# A nanobody at the surface of an N-acetyltransferase

The starting design is a 119-residue nanobody that sits against the N-terminal strand and neighbouring helices of its target, an N-acetyltransferase family protein from Alphaproteobacteria. All structures and binding effects here are computed, not measured.

Target sequence: MTFQIRDATPSDAAAILPIFNQAVLETTAVWSDQPSDLASREEWIHTRVSKNLPVLVCEAEGAILGYAALSDFRPLDGYRSTKENSVFVDITQHRRGIGRALMTVLLQRARQIEAHAVVAAIDSTNAASISLHGSFGFAEVGRLPQVGQKFGSWLDLIYMQKLL

Starting nanobody: QVQLAETGGGLVQPGGARTLSCAASESILSINFMGWYRQAPGKPRELVAEINSDGGKDYGDSLKGRFTISRDNAANTVNLQMNNLAPEDTALYYCNAARLRNNIFDDYWGQGTQVTVSS

Here is the predicted structure of the unmutated complex.
């Protein structure tokens, strides 16, 4: 199968929205109970693109199968060289190499914008995400027990980090 | 473009071990991911193991510990060591390579090599 990884534009929000909302409603990948709407996803893309932060989509046969982005890790200026990554794959498309394809290009883009560190915040039970990040040289650097909650349960946060 | 040739398949007794090897027609250092997938009759193709160009590895569910992927740069091969084989490991094993060029990932597949664990 051939995957194209390209920059997102706000017009991709319609394809990204169901992937994001599935994560919100059915998983612990997003620690919010409120699904997003089209306008919010358009603005989310616009805000990152306006800051020269990558938002990438994985496309095959005219369909968007997943997306990834970098965000600022924290707002204070001293953190400017540290980015946080996120990768989302349509749940029906898992185990087709979409996550690794997005991560490969996202890390190339992190180097191009001269990020020094990339951090991932991952639910401690998400073995697939932990394994994926580990395969790209991220290491667990912190664990915050019971800092989130969803579906009636406390959630532990793992921070994984790669120095570029 | 990338041609892959698998070797090492065959019949093996339960509890046995086997090493599969995949030779590539281009330098494995220029390929972003190489790995092994398997397909049993009537089942979807599934990841067994993969190794990226930086040496990072990933394994299919419940296969880590029994199966080990490695890269031999001198031989230009990617190898799969399979231990403690059971009848459920019977499958056609495919070598896979995935390469990024101009932001396009293309997959390349070998013809596959059969591993049969006697019941």
């Amino acid at each position: 199968m051939t995957f194209q990884i390209r920059d997102a534009t706000p017009s991709d929000a319609a394809a990204i929205l169901p992937i994001f909302n599935q994560a919100v409603l059915e998983t612990t990948a997003v620690w919010s109970d409120q699904p997003s709407d089209l306008a919010s996803r358009e603005e989310w893309i616009h805000t990152r693109v306006s800051k020269n932060l990558p938002v990438l989509v994985c496309e095959a046969e005219g369909a968007i199968l997943g997306y990834a982005a970098l965000s600022d890790f924290r707002p204070l200026d001293g953190y400017r060289s540290t980015k946080e990554n996120s990768v989302f794959v349509d749940i029906t498309q898992h185990r087709r190499g979409i996550g690794r394809a997005l991560m490969t290009v996202l890390l190339q883009r992190a180097r191009q914008i001269e990020a020094h560190a990339v951090v991932a915040a991952i639910d401690s039970t998400n073995a697939a995400s932990i394994s994926l990040h580990g395969s790209f040289g991220f290491a667990e650097v912190g664990r915050l027990p019971q800092v989130g909650q969803k579906f009636g349960s406390w959630l532990d946060l793992i921070y994984m980090q790669k120095l570029l | 473009q990338v041609q892959l040739a698998e070797t090492g398949g065959g019949l093996v007794q339960p509890g046995g071990a086997r090493t599969l090897s995949c030779a590539a027609s281009e330098s494995i250092l220029s390929i972003n991911f190489m790995g092994w997938y398997r397909q049993a009759p009537g089942k979807p193709r599934e990841l067994v193991a993969e190794i990226n160009s930086d040496g990072g590895k990933d394994y299919g569910d419940s296969l880590k510990g029994r199966f080990t992927i490695s890269r031999d740069n001198a031989a230009n091969t990617v190898n799969l060591q399979m231990n403690n084989l059971a009848p459920e490991d019977t499958a056609l094993y495919y070598c896979n390579a995935a390469r990024l060029r101009n932001n396009i990932f293309d997959d390349y597949w070998g013809q596959g090599t059969q591993v049969t664990v006697s019941s």

Numbering runs sequentially along each chain rather than by an antibody scheme. Residues belong to the binder unless marked as the target's.

CDR3 lies alongside the target's strand, with N103 and F105 making backbone hydrogen bonds to target I5 and F3. Target R100 is surrounded by F33 from CDR1 and two salt-bridge partners, E50 and D107. In CDR2, N52 and D58 hydrogen-bond to the helix carrying target S135 and S131.

Each mutant is built on the best design so far and compared with it.

## Between strand and helix

Can I order F105→L without worrying about losing binding?

Result: No, predicted binding drops sharply. The phenylalanine ring nestles against target F3, A101 and T104, and with leucine the nanobody cannot be placed reliably. Leucine is hydrophobic too, so the site probably needs the ring's reach or flat shape.

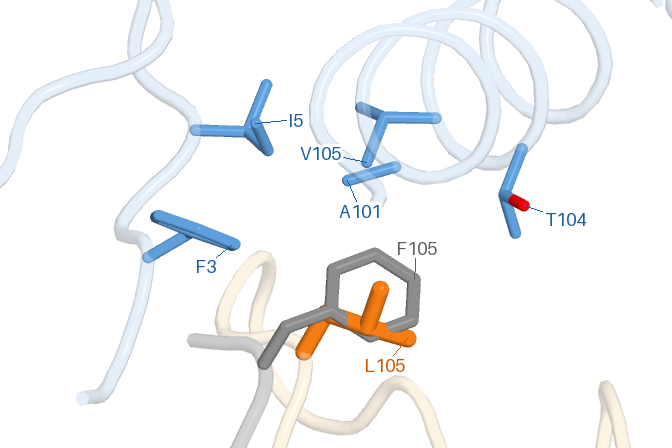
F105→L near target F3, A101 and T104, with the old side chain gray, the new one orange and target residues blue. In every panel, a dashed line is a polar contact in that particular model; only those that persist from model to model count as bonds in the text.

Does Y59→H + F105→I damage binding to the target?

Result: It does; predicted binding suffers. Y59 only grazes target R95, while isoleucine again removes the ring at 105, and the mutant's position is uncertain. The lost ring is a plausible cause, though the histidine's effect cannot be separated.

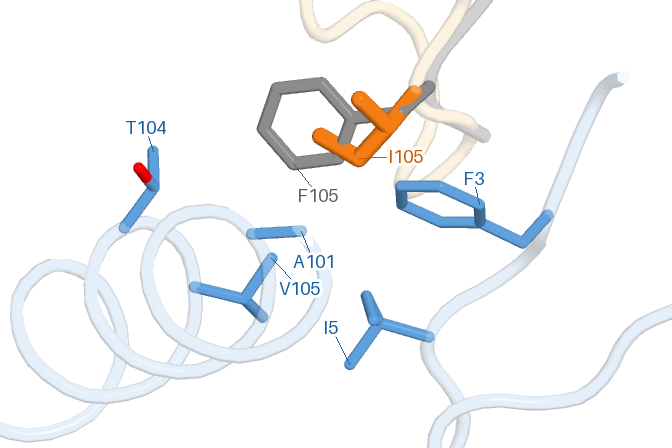
F105→I beside target F3, A101 and T104.

## CDR2 and the helix around target S135

Does G56→R + Y59→L disrupt the binder's association with the target?

Result: Yes, modelled association is weakened. G56 just brushes target S135, whereas arginine rests against both it and target G137. Leucine gives up the faint contact with target R95. Losing glycine's flexibility or the tyrosine may outweigh the added contact.

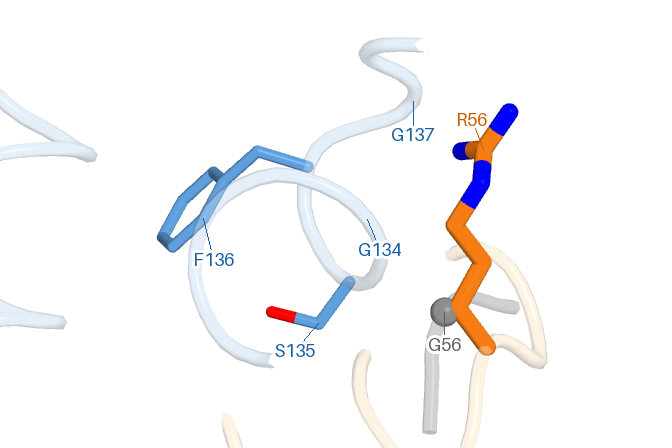
G56→R next to target S135 and G137.

Does G56→H + D106→N do anything to binding at all?

Result: Yes, it is predicted to weaken it. Histidine hydrogen-bonds to the backbone of target G134 and lies along target S135 and G137, while N106 preserves aspartate's hydrogen bond to target T2. Elsewhere L100 gains target T104, but D61 loses its salt bridge to target R95, and E50 and I104 lose their packing against target R100 and Q4. A local gain may be unsettling the wider fit.

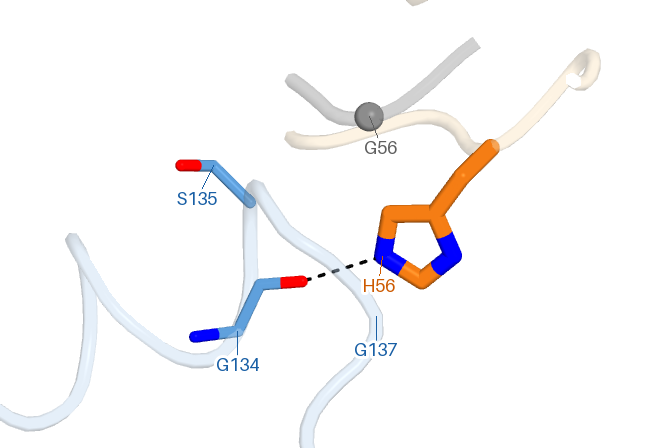
G56→H alongside target G134, S135 and G137.

Is binding to the target diminished in the S53→I + D58→I mutant?

Result: No; predicted binding is greatly enhanced, and both mutations carry forward. Position 58 exchanges a hydrogen bond to target S131 for close contact with target L132 and S135. Burying a carboxylate means stripping away its water, so a hydrocarbon side chain may suit this patch better. Position 53 has no lasting target contact before or after, but an indirect contribution remains possible.

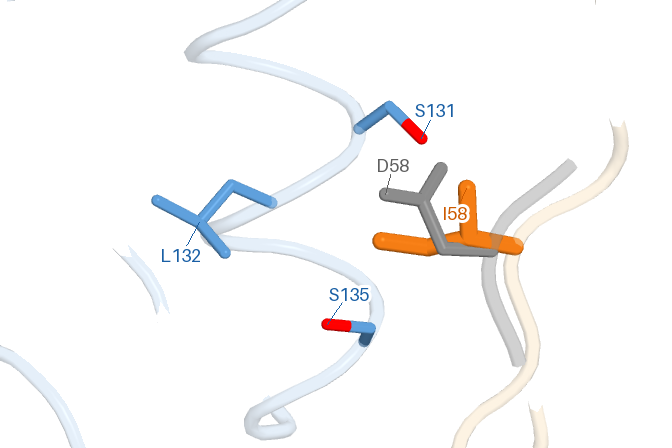
D58→I facing target S131, L132 and S135.

## CDR3 along the target's N-terminus

Can I order L100→D + N103→V without risking binding?

Result: No, binding is expected to fall steeply. L100 leans on target V105, and N103 pairs its backbone with target I5; the mutant has no dependable binding geometry. Valine can in principle make the same backbone bond, so a charge beside a hydrophobic surface is the more obvious suspect, though neither mutation is tested alone.

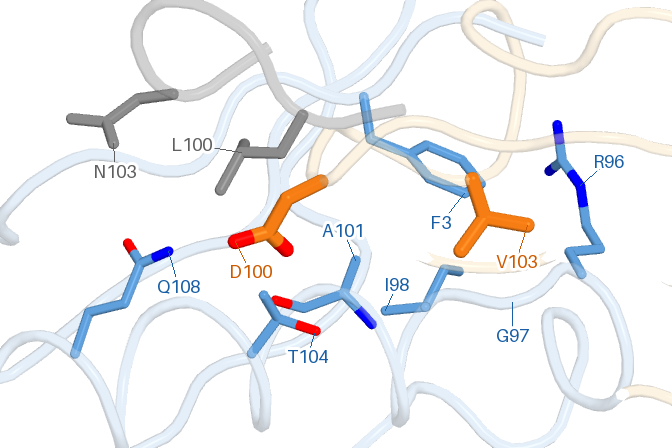
L100→D + N103→V overlaid on the earlier design's pose, near target F3, A101 and T104.

Does F105→Y damage binding to the target?

Result: It doesn't; predicted binding improves, and Y105 joins the best design so far. Tyrosine keeps the backbone bond to target F3 and the contacts with target F3 and A101, trades target T104 for target G97, and adds a hydrogen bond to target R100. L100 and N103 also gain packing, while the salt bridges of D61 and D107 disappear. A ring with a polar tip seems well matched to a hydrophobic site bordered by arginine.

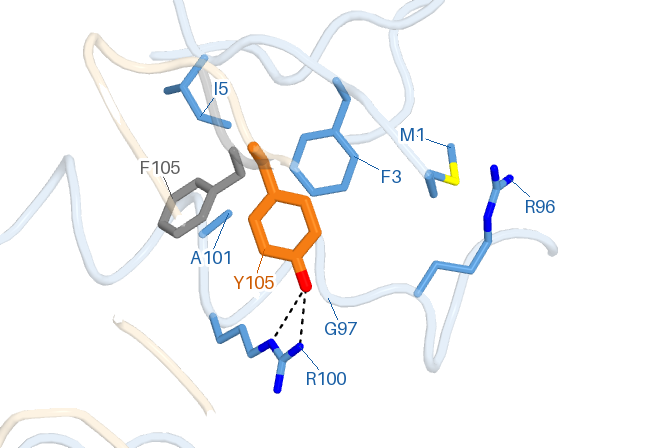
F105→Y among target F3, G97, R100 and A101.

Does L100→I + D106→N disrupt the binder's association with the target?

Result: No, modelled association is promoted, and both mutations are kept. Position 100 shifts from target T104 and V105 to target A101 and T104. N106 holds target T2 just as aspartate does, and Y105 loses contact with target G97. Isoleucine's branching may fit the helix better, or removing a charge may help. D106→N has now appeared in both a losing and a winning pair, so its own effect is unclear.

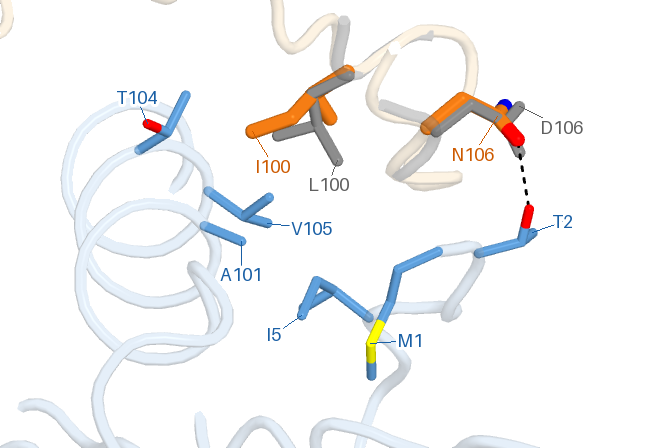
L100→I + D106→N with target T2, A101, T104 and V105.

Does A98→D + D107→Y do anything to binding at all?

Result: Yes, it severely weakens predicted binding. A98 sits at the fringe of target R100, and D107 grips target M1 through packing and hydrogen bonds. No trustworthy arrangement emerges for the mutant. Aspartate near an arginine sounds attractive, but either larger side chain may crowd this corner.

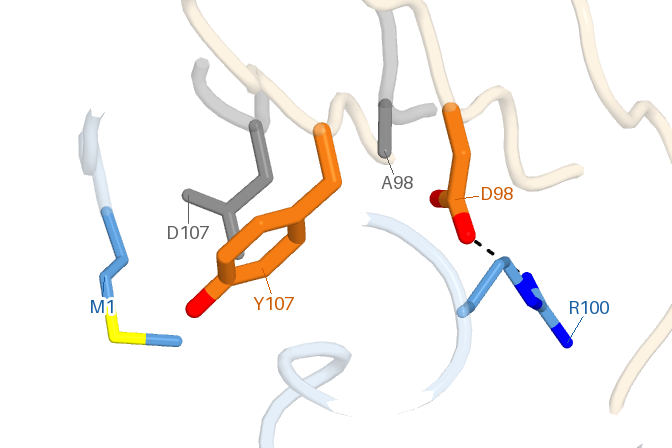
A98→D + D107→Y near target M1 and R100.

Is binding to the target diminished in the G56→F + Y105→K mutant?

Result: Yes, predicted binding is greatly diminished. F56 makes fuller contact with target S135 than glycine does. Lysine retains the backbone bond to target F3 and stretches along target F3, G97 and A101, but loses the hydrogen bond to target R100. D107's hydrogen bonds to target M1 and I58's contact with target S131 also go. Replacing a ring with a positive charge beside arginine is probably costly, although F56 may share the blame.

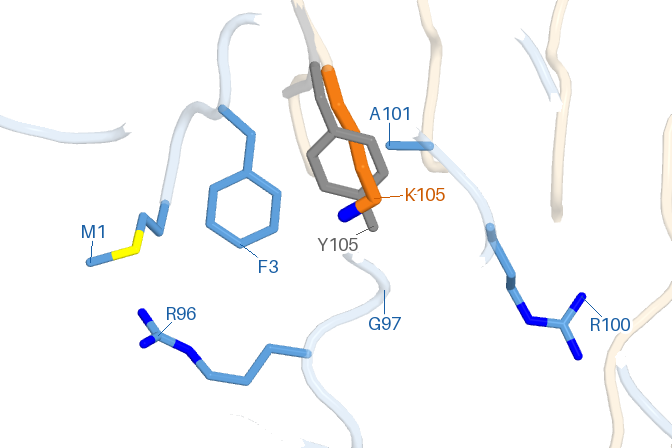
Y105→K among target F3, G97, R100 and A101.

Can I order D107→E without worrying about losing binding?

Result: Yes, binding is predicted to hold about steady; with no clear gain, D107 stays. Glutamate keeps the backbone pairing and packing with target M1, gives up the side-chain hydrogen bond there, and reaches target R100 for a salt bridge. The exchange appears roughly even.

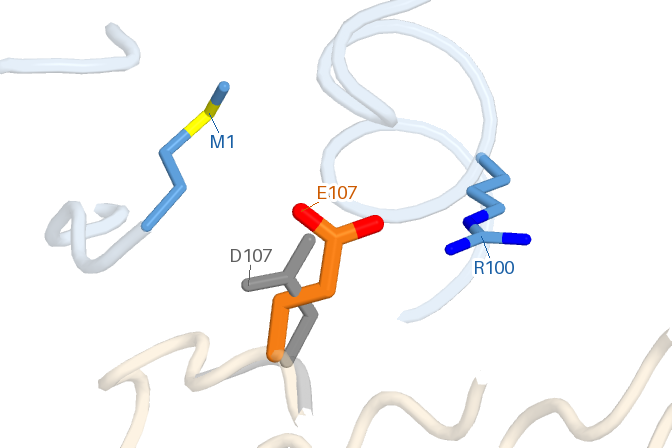
D107→E with target M1 and R100.

Does Y105→D + D107→Y damage binding to the target?

Result: It does; computed binding suffers badly. The mutant removes both the ring against target F3 and A101 and the carboxylate bonded to target M1, and its placement becomes unreliable. Either loss could matter, as both echo earlier unfavorable mutants.

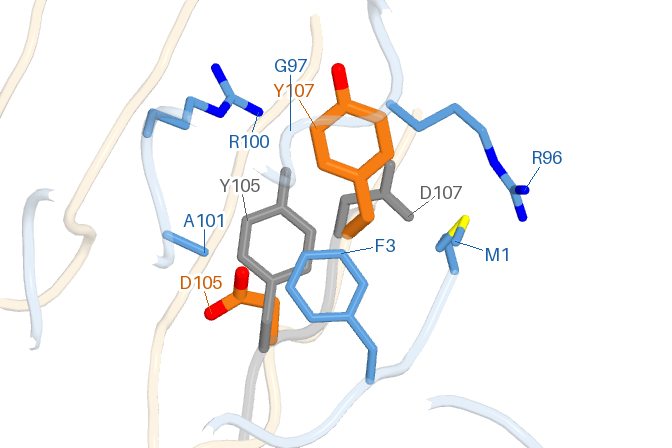
Y105→D + D107→Y overlaid on the earlier design's pose, near target M1, F3, R100 and A101.

Does N106→T disrupt the binder's association with the target?

Result: No, modelled association is essentially unaffected, and N106 is retained. Asparagine rests against target T2 and hydrogen-bonds to it, while threonine only skims target M1 and T2. That hydrogen bond apparently adds little, perhaps because water can replace it.

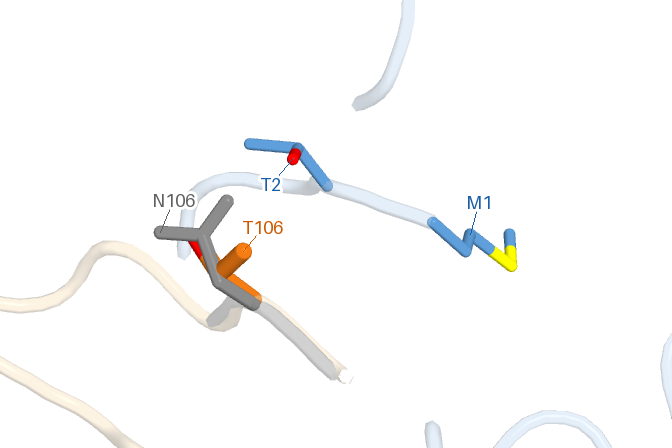
N106→T beside target M1 and T2.

## Around target R100

Does F33→Q do anything to binding at all?

Result: Yes, it weakens predicted binding dramatically. F33 presses against target R100 and F136, and with glutamine the complex has no well-defined arrangement. An aromatic face can complement both an arginine and another ring, which a flexible polar side chain probably cannot do as well.

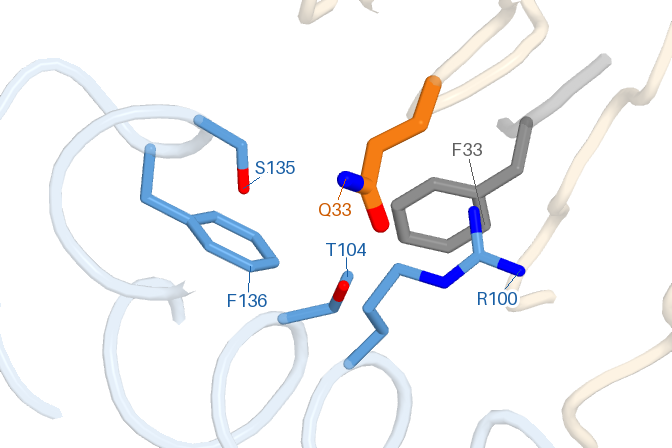
F33→Q next to target R100 and F136.

Is binding to the target diminished in the N96→Y mutant?

Result: Yes, predicted binding is diminished, so N96 stays. Asparagine hardly reaches target R100, whereas tyrosine lies against it and forms a hydrogen bond. These added contacts do not explain the decline.

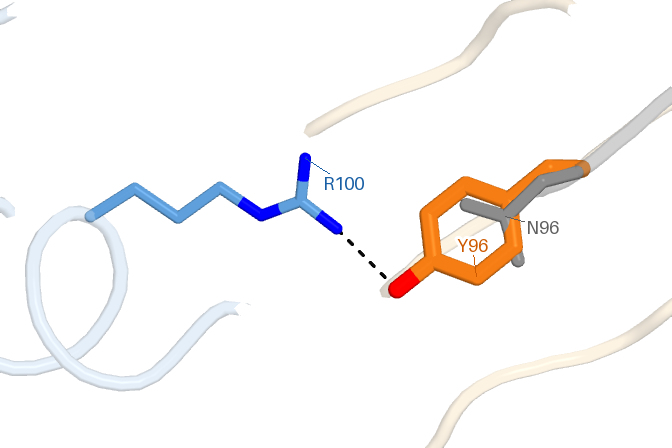
N96→Y beside target R100.

## The whole interface

The best design overall carries S53→I + D58→I + L100→I + F105→Y + D106→N. It is predicted to bind far better than the start, with a confidently modelled interface.

Final nanobody: QVQLAETGGGLVQPGGARTLSCAASESILSINFMGWYRQAPGKPRELVAEINIDGGKIYGDSLKGRFTISRDNAANTVNLQMNNLAPEDTALYYCNAARIRNNIYNDYWGQGTQVTVSS

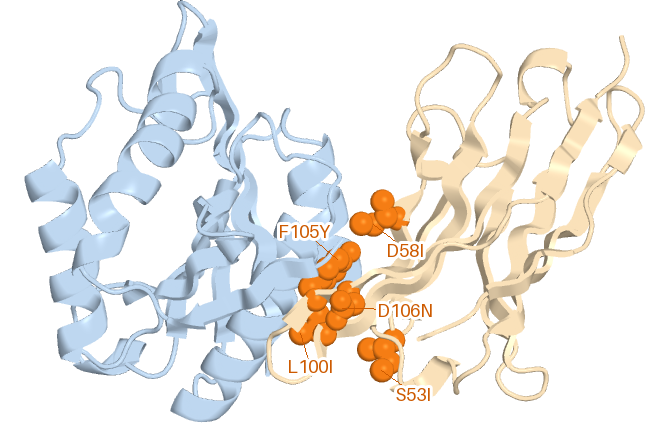
The final complex, with the target pale blue, the binder pale orange and side chains that differ from the start as orange spheres.

The predictions favor a CDR3 whose backbone at 103, 105 and 107 pairs with target I5, F3 and M1, supported by aromatic side chains at 33 and 105. Tyrosine is the best residue tried at 105, and it joins F33 and the acidic E50 around target R100.

Against the helices, the favored design keeps N52's hydrogen bond and places isoleucine at 58 and 100, though each isoleucine arrives with a partner mutation. Position 107 accepts either acidic residue, and 106 accepts asparagine or threonine.

The predictions argue against removing either ring or putting tyrosine at 96. On the weaker evidence of paired mutations, they also discourage large side chains at 56, replacing Y59, valine at 103, aspartate at 98 or 100, and tyrosine at 107. On this surface, extra contacts alone do not ensure better predicted binding.